# Fitting an antibody Fv to the strand face of a WYL domain-containing protein

The surface this antibody Fv covers on its target, a WYL domain-containing protein, is mostly β-strand, with adjoining loops and a little helix. All structures here are computed, and every change in binding is a model's judgment of the interface, not a measurement.

Target: MLGLFKRSIESKQKIIIFYIDSDNKLTERYIRVIEIKENSILAYCFYRKQVRTFNMENILSAGKVRKKVVS

Starting Fv: VH: QVQLQQSGPRLVRPSQTLSLTCAISGDSVNNSRYLWSWIRQSPSRGLEWLGRTFYHKSWRDDYAVSVKSRITVNPDTSRNQFTLQLNSVTPEDTALYYCARTDLYSGGYPYRMYYWGQGTLVTVSS VL: QSALTQPASVSGSPGQSITISCTGTSSDVGYLDSFSWYQQHPDKAPKVLLYEVSNRPSGVSSRFSGSKSGNTASLTISGLQAEDQADYHCSSSSEKDGEVFGGGTKLTVL

Predicted starting complex, target first:
């Protein structure tokens, strides 16, 4: 997980996280990681179009965004 | 290899609690890669996701707003199963109920529902 | 009102191609590539056909393909066969509502 966050910072790569929000809803978020902190990450959230803090204990999983096949 | 086998009563009286069980073979209910969901289907509402339980540092739950006040989804690691309890049922809760496994793959892709139980038709009537 | 809109029915003749649409009714359903498609024959559980817009699980015919444009996902069935007559459901994830399903589409093979 940390490796993916570091690559997102270095390459400005969009990634997906599965995040448990303050209402206990499990959500999918497209983000670009800006900074890794001790217990959180600072990231641009593409849906909300703003920078947000995501608590690491609430990140269930993270992954790459699937590249679209060009026809 | 993963199989979901449903059991539970098919007739429930109004105001009672609907209880269903989903037994898992080929995987473990406490595997943190997976979400364990209940979905129902009726002619009037189609497919409706009700809620899920999953393990992430502790057992978590996530319920649809429409049933949040009445629903509980419980894991049972000793029997490798999970249950649905829906309290205070009315005839509008009559539906075909499915359990399902959702994969949260950490290798870079979003989740999907590959595995469904066989379905249990539950009728709520006097 | 459903968060995902599908046509109630579509029809086609054997050998033809048909397309079923699925449109997100809010912005939070349409921006992810999380659309999935399920086939459901009478008295059977839904079976996944496509996930993440266009990916087929092992064992699903290449006659089933998917695409997305904006908030609208599409399932295309080519070389239509009698056994394709079934209900088809789309689903997507949502930041607000967890899992959401479309109302379903009944496909009739003429």
């Amino acid at each position: 997980m940390l490796g993916l966050f570091k690559r997102s910072i270095e390459s400005k790569q969009k990634i997906i996280i599965f995040y448990i929000d303050s209402d206990n809803k499990l959500t999918e978020r497209y983000i670009r990681v800006i900074e890794i902190k001790e217990n959180s990450i600072l990231a641009y959230c593409f849906y909300r179009k703003q920078v947000r803090t995501f608590n690491m204990e609430n990140i269930l999983s993270a992954g790459k965004v699937r590249k679209k096949v060009v026809s | 290899q993963v199989q979901l086998q449903q059991s539970g009563p098919r007739l429930v009286r109004p105001s009672q609690t609907l209880s269903l069980t989903c037994a898992i073979s080929g995987d473990s209910v406490n595997n943190s890669r997976y979400l364990w969901s209940w979905i129902r289907q009726s002619p009037s509402r189609g497919l409706e996701w009700l809620g899920r339980t999953f393990y992430h540092k502790s057992w978590r739950d996530d319920y649809a707003v429409s049933v949040k006040s009445r629903i509980t989804v419980n894991p049972d690691t000793s029997r490798n199963q999970f249950t649905l309890q829906l309290n205070s049922v009315t005839p509008e809760d009559t539906a075909l109920y499915y359990c399902a496994r959702t994969d949260l793959y950490s290798g870079g892709y979003p989740y999907r529902m590959y595995y469904w139980g066989q379905g249990t038709l539950v009728t709520v009537s006097s | 009102q459903s968060a995902l809109t599908q046509p109630a029915s579509v029809s086609g003749s054997p050998g033809q191609s048909i397309t079923i649409s699925c449109t997100g009714t809010s912005s939070d359903v349409g921006y992810l590539d999380s659309f999935s498609w399920y086939q459901q024959h009478p008295d059977k559980a839904p079976k996944v056909l496509l996930y993440e817009v266009s990916n087929r699980p092992s064992g699903v015919s290449s006659r089933f393909s998917g695409s997305k444009s904006g908030n609208t996902a599409s399932l295309t069935i080519s070389g239509l066969q009698a056994e394709d007559q079934a209900d088809y459901h789309c689903s997507s994830s949502s930041e607000k509502d967890g899992e959401v399903f479309g109302g379903g589409t009944k496909l009739t093979v003429l």

Numbering runs sequentially along each chain, without an antibody scheme. Each candidate builds on the current lead, initially the starting Fv.

## Heavy-chain F54R and light-chain E52Y

Heavy-chain F54 in CDR-H2 rests on target I20, L26 and L60, while light-chain E52 forms a salt bridge with target R66. Taken on its own, this pair appears to strongly disfavor predicted binding. No reliable pose emerges. Burying a charge among hydrophobic residues and losing the salt bridge could both contribute.

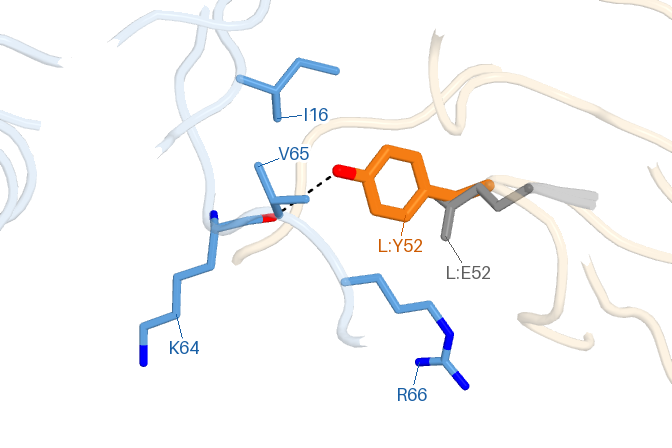
Light-chain E52Y is shown with target I16, K64, V65 and R66, with the old side chain gray, the new one orange and the target blue. In every panel, a dashed line is a polar contact in that particular model; the text counts only contacts that most of the models share.

## Heavy-chain F54Y and light-chain L32Y

Heavy-chain F54 covers that same patch, and light-chain L32 in CDR-L1 lies against target E28 and Y30. The variant's predicted affinity increases, making it the current lead. Heavy-chain Y54 keeps the hydrophobic contacts, while light-chain Y32 adds target R29 and a hydrogen bond to the E28 backbone. Either tyrosine could be responsible.

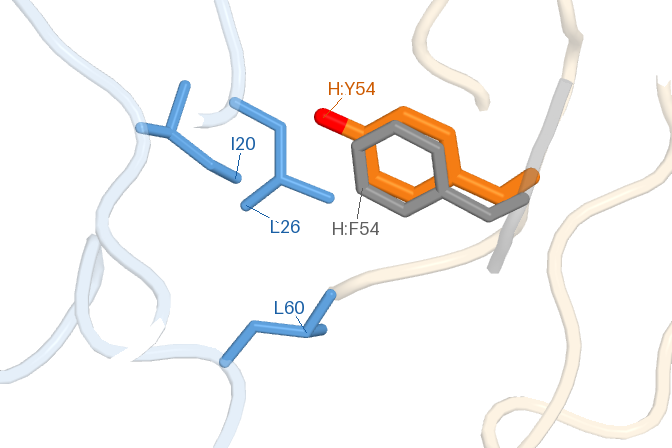
Heavy-chain F54Y is shown with target I20, L26 and L60.

## Heavy-chain Y109D and light-chain E95G

Heavy-chain Y109 in CDR-H3 contacts target K64 and hydrogen-bonds to R66. Light-chain E95 in CDR-L3 meets target R29 and Y47 and pairs with R48. Carrying both replacements, the binder is impaired in modelled binding. The aspartate only grazes target K64, the glycine holds nothing steadily, and several CDR-L1 contacts vanish. The shorter residues probably cannot reach their partners.

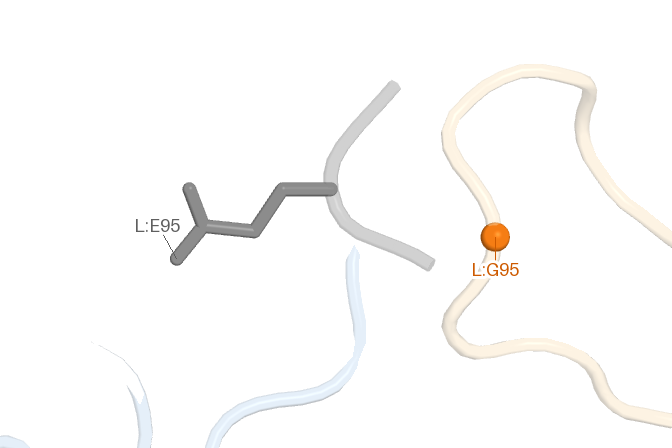
Light-chain E95G is shown with the old binder overlaid on the new pose.

## Heavy-chain L35Y and light-chain Y32L

Heavy-chain L35 in CDR-H1 touches target L26, and light-chain Y32 spans target E28 to Y30. Here is the call: predicted binding is sharply down, with no dependable pose. Since the starting Fv docks with light-chain L32, crowding by heavy-chain Y35 is the likelier cause.

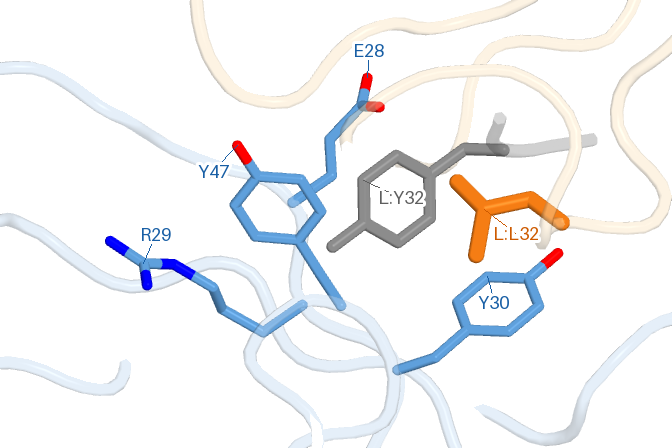
Light-chain Y32L is shown with target E28, R29, Y30 and Y47.

## Heavy-chain R60E and light-chain D33R

Heavy-chain R60 leans on target I20, and the light-chain D33 backbone hydrogen-bonds to target Y30. Incorporating these charge reversals is expected to reduce affinity greatly. The Fv cannot be placed reliably, so repulsion between the new arginine and nearby target R66 and K68 is only a guess.

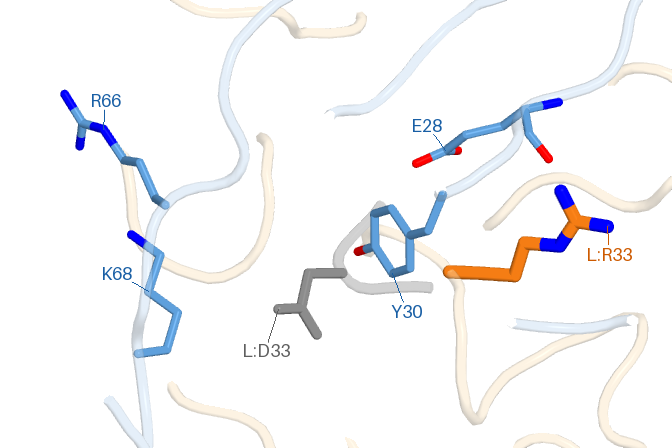
Light-chain D33R is overlaid on the earlier pose, with target E28, Y30, R66 and K68.

## Light-chain Y32G and K96T

Light-chain Y32 lies along target E28 to Y30, and light-chain K96 brushes target K25. This pair, compared with the current lead, is predicted to reduce affinity. Threonine still brushes K25, but glycine only skims target Y30. Losing the ring's contacts may be costly in this setting.

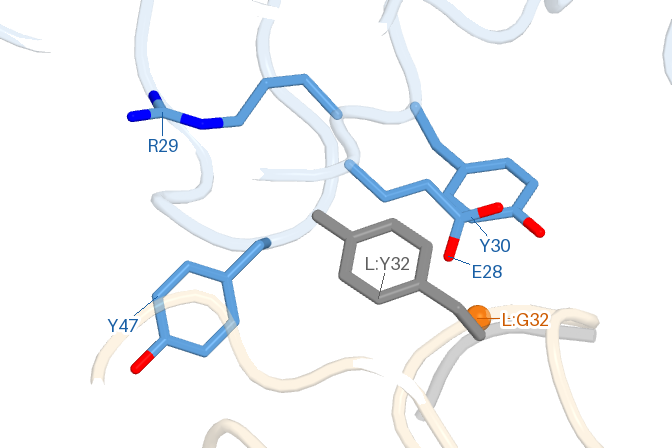
Light-chain Y32G is shown with target E28, R29, Y30 and Y47.

## Heavy-chain G107E with light-chain Y32G and K96T

The same pair returns with a replacement at heavy-chain G107, which has no steady partner. Taken together, the three appear to disfavor predicted binding. The glutamate only grazes target M1, apparently too little to compensate.

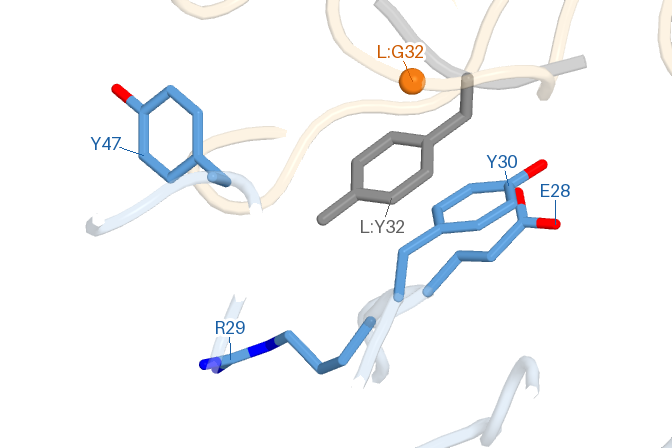
This candidate's light-chain Y32G is shown with target E28, R29, Y30 and Y47.

## Heavy-chain P110L and light-chain Y32E

Heavy-chain P110 in CDR-H3 sits on target I16, F18, A62 and G63, and light-chain Y32 bonds to the target E28 backbone. The variant's predicted affinity is roughly maintained, and the current lead stays. Leucine adds target I17, while glutamate trades the backbone bond for a salt bridge with target K14. Gains and losses may cancel.

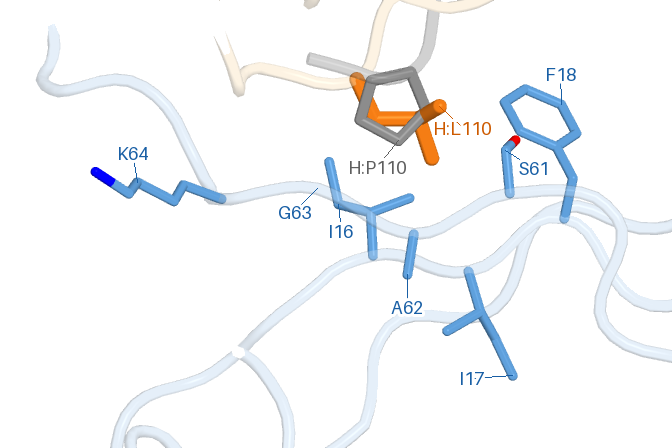
Heavy-chain P110L is shown with target I16, I17, F18, A62 and G63.

## Heavy-chain R52S and Y105R

Heavy-chain R52 lies against target L26 and hydrogen-bonds to its backbone, while heavy-chain Y105 skims target A62. Carrying these replacements, the binder is predicted to bind less well than the current lead. The new arginine reaches target S61 and the L60 backbone, but serine loses L26, which probably matters more.

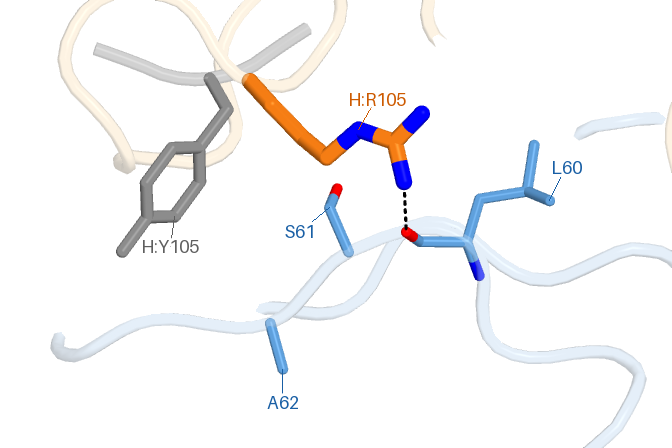
Heavy-chain Y105R is shown with target L60, S61 and A62.

## Heavy-chain R52Y and Y109R

Heavy-chain R52 holds target L26, and heavy-chain Y109 contacts target K64 and R66. The call here is that computed binding is down. The tyrosine scarcely reaches L26, and heavy-chain D62 also loses its bond to that backbone. The new arginine sits near target R66, plausibly adding repulsion.

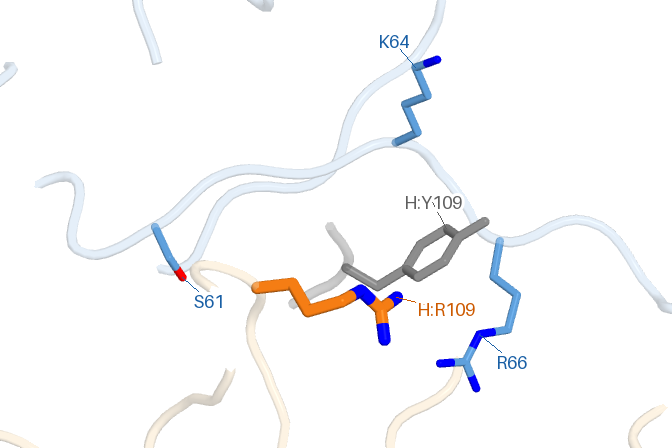
Heavy-chain Y109R is shown with target S61, K64 and R66.

## Heavy-chain R33D and Y105F

Heavy-chain R33 in CDR-H1 has no lasting contact, and heavy-chain Y105 just reaches target A62. Incorporating both replacements is expected to boost affinity, and this becomes the current lead. Heavy-chain F105 settles onto target I16, F18, S61, A62 and G63. Shedding the hydroxyl probably makes the ring easier to bury. The aspartate makes no steady contact, though it may help electrostatically against this basic target.

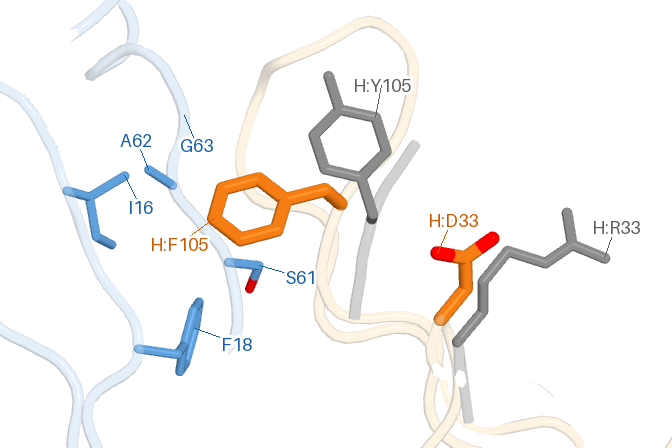
Heavy-chain Y105F and R33D are shown with target I16, F18, S61, A62 and G63.

## Heavy-chain H56L and light-chain Y32T

Heavy-chain H56 in CDR-H2 touches target I20 and L60 and bonds to the E57 backbone. Light-chain Y32 still spans target E28 to Y30. This pair, compared with the current lead, is predicted to reduce affinity severely, leaving no trustworthy pose. Leucine cannot supply histidine's side-chain hydrogen bond, a possible cause, though the threonine may contribute.

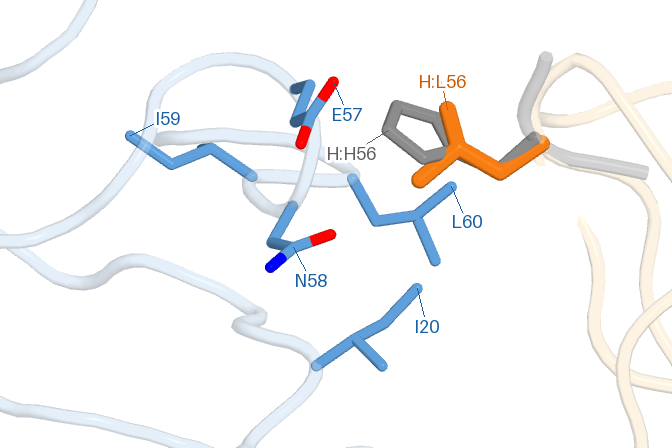
Heavy-chain H56L is shown with target I20, E57, N58, I59 and L60.

## Heavy-chain N31S and P110L with light-chain Y32G

Heavy-chain N31 has no steady partner, heavy-chain P110 now contacts target I16 and R66, and light-chain Y32 covers target E28 to Y30. Taken as a set, these replacements appear to favor predicted binding, and all enter the current lead.

Heavy-chain L110 nestles against target I16, F18 and V65 and bonds backbone to backbone with K64. The serine stays unengaged, and CDR-L1 loosens its hold on target Y30. Neither heavy-chain P110L nor light-chain Y32G was part of an improvement earlier, so their value may depend on each other or on heavy-chain F105.

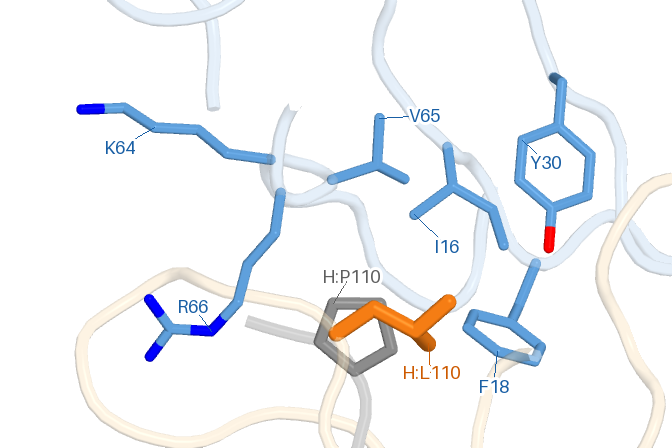
Heavy-chain P110L is shown with target I16, F18, K64, V65 and R66.

## Heavy-chain G108D and light-chain S54T

Heavy-chain G108 shares a backbone hydrogen bond with target K64, and light-chain S54 grazes target K68. The variant's modelled affinity is about maintained, and neither replacement is kept. Aspartate preserves the bond and leans on K64, while threonine stays peripheral, which probably explains the even result.

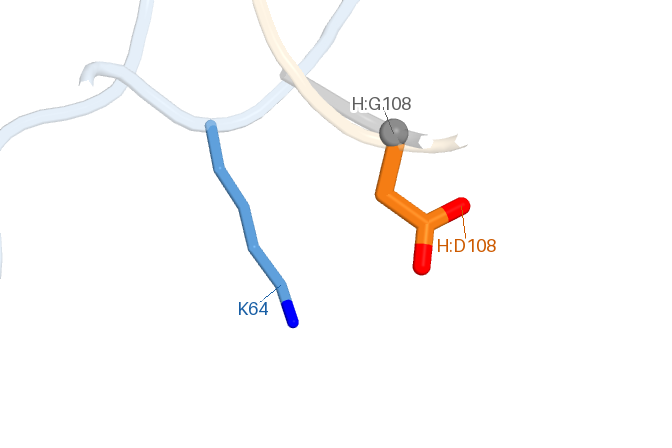
Heavy-chain G108D is shown with target K64.

## Heavy-chain L35I and R52T with light-chain D33E

Heavy-chain L35 and R52 both contact target L26, while light-chain D33 skims target Y30 and K68. Carrying all three replacements, the binder is impaired in predicted binding. Isoleucine keeps L26 and glutamate engages Y30, but threonine loses contact. The missing arginine bond is again the likely cost.

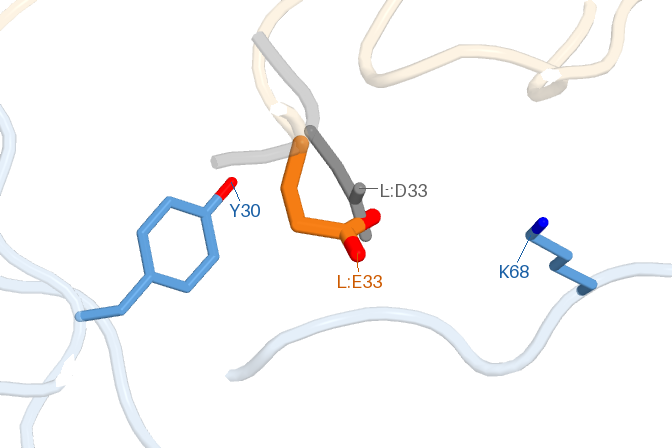
Light-chain D33E is shown with target Y30 and K68.

## Heavy-chain L35V and L104E

Heavy-chain L35 touches target L26, and heavy-chain L104 in CDR-H3 rests on target F18. Here is the call: predicted binding is far down. No convincing pose remains. A carboxylate on the hydrophobic face is the probable problem, although the shorter valine may also matter.

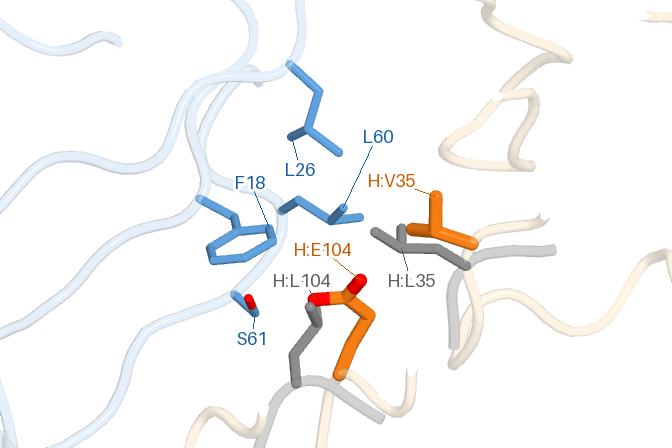
Heavy-chain L104E and L35V are shown with target F18, L26, L60 and S61.

## The resulting design and the target's preferences

The best design carries heavy-chain N31S, R33D, F54Y, Y105F and P110L, plus light-chain L32G. It is predicted to bind far better than the start, with moderate confidence in its interface.

Final Fv: VH: QVQLQQSGPRLVRPSQTLSLTCAISGDSVNSSDYLWSWIRQSPSRGLEWLGRTYYHKSWRDDYAVSVKSRITVNPDTSRNQFTLQLNSVTPEDTALYYCARTDLFSGGYLYRMYYWGQGTLVTVSS VL: QSALTQPASVSGSPGQSITISCTGTSSDVGYGDSFSWYQQHPDKAPKVLLYEVSNRPSGVSSRFSGSKSGNTASLTISGLQAEDQADYHCSSSSEKDGEVFGGGTKLTVL

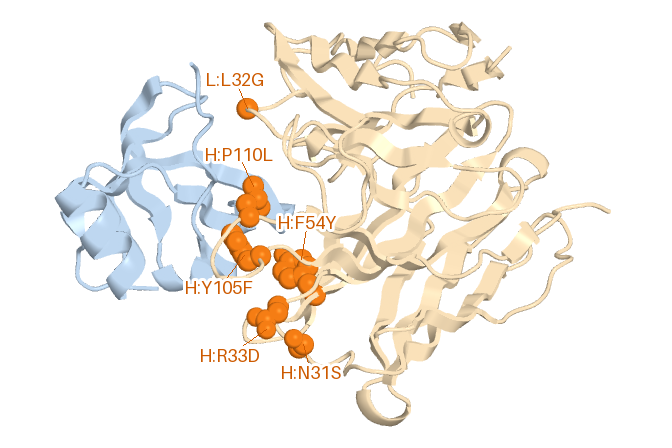
The final complex shows the target in pale blue, the binder in pale orange and side chains that differ from the start as orange spheres.

The predictions favor covering the strand face with hydrophobic and aromatic side chains: heavy-chain L104, F105 and L110 around target F18, with heavy-chain L35 and Y54 at target L26. They also favor hydrogen bonds to the target backbone, from heavy-chain R52 and D62 to L26, H56 to E57, and the CDR-H3 backbone to K64. Opposite charges complete the interface, with heavy-chain D62 at target K25, heavy-chain R112 at target E28 and light-chain E95 at target R48. Light-chain position 32 depends on context and can be as small as glycine.

Because replacements always come in groups, individual warnings are inferences. The predictions argue against charges at heavy-chain 54, 104 or 109, against replacing heavy-chain R52 or H56, against a bulky ring at heavy-chain 35, and against jointly reversing the charges of heavy-chain R60 and light-chain D33.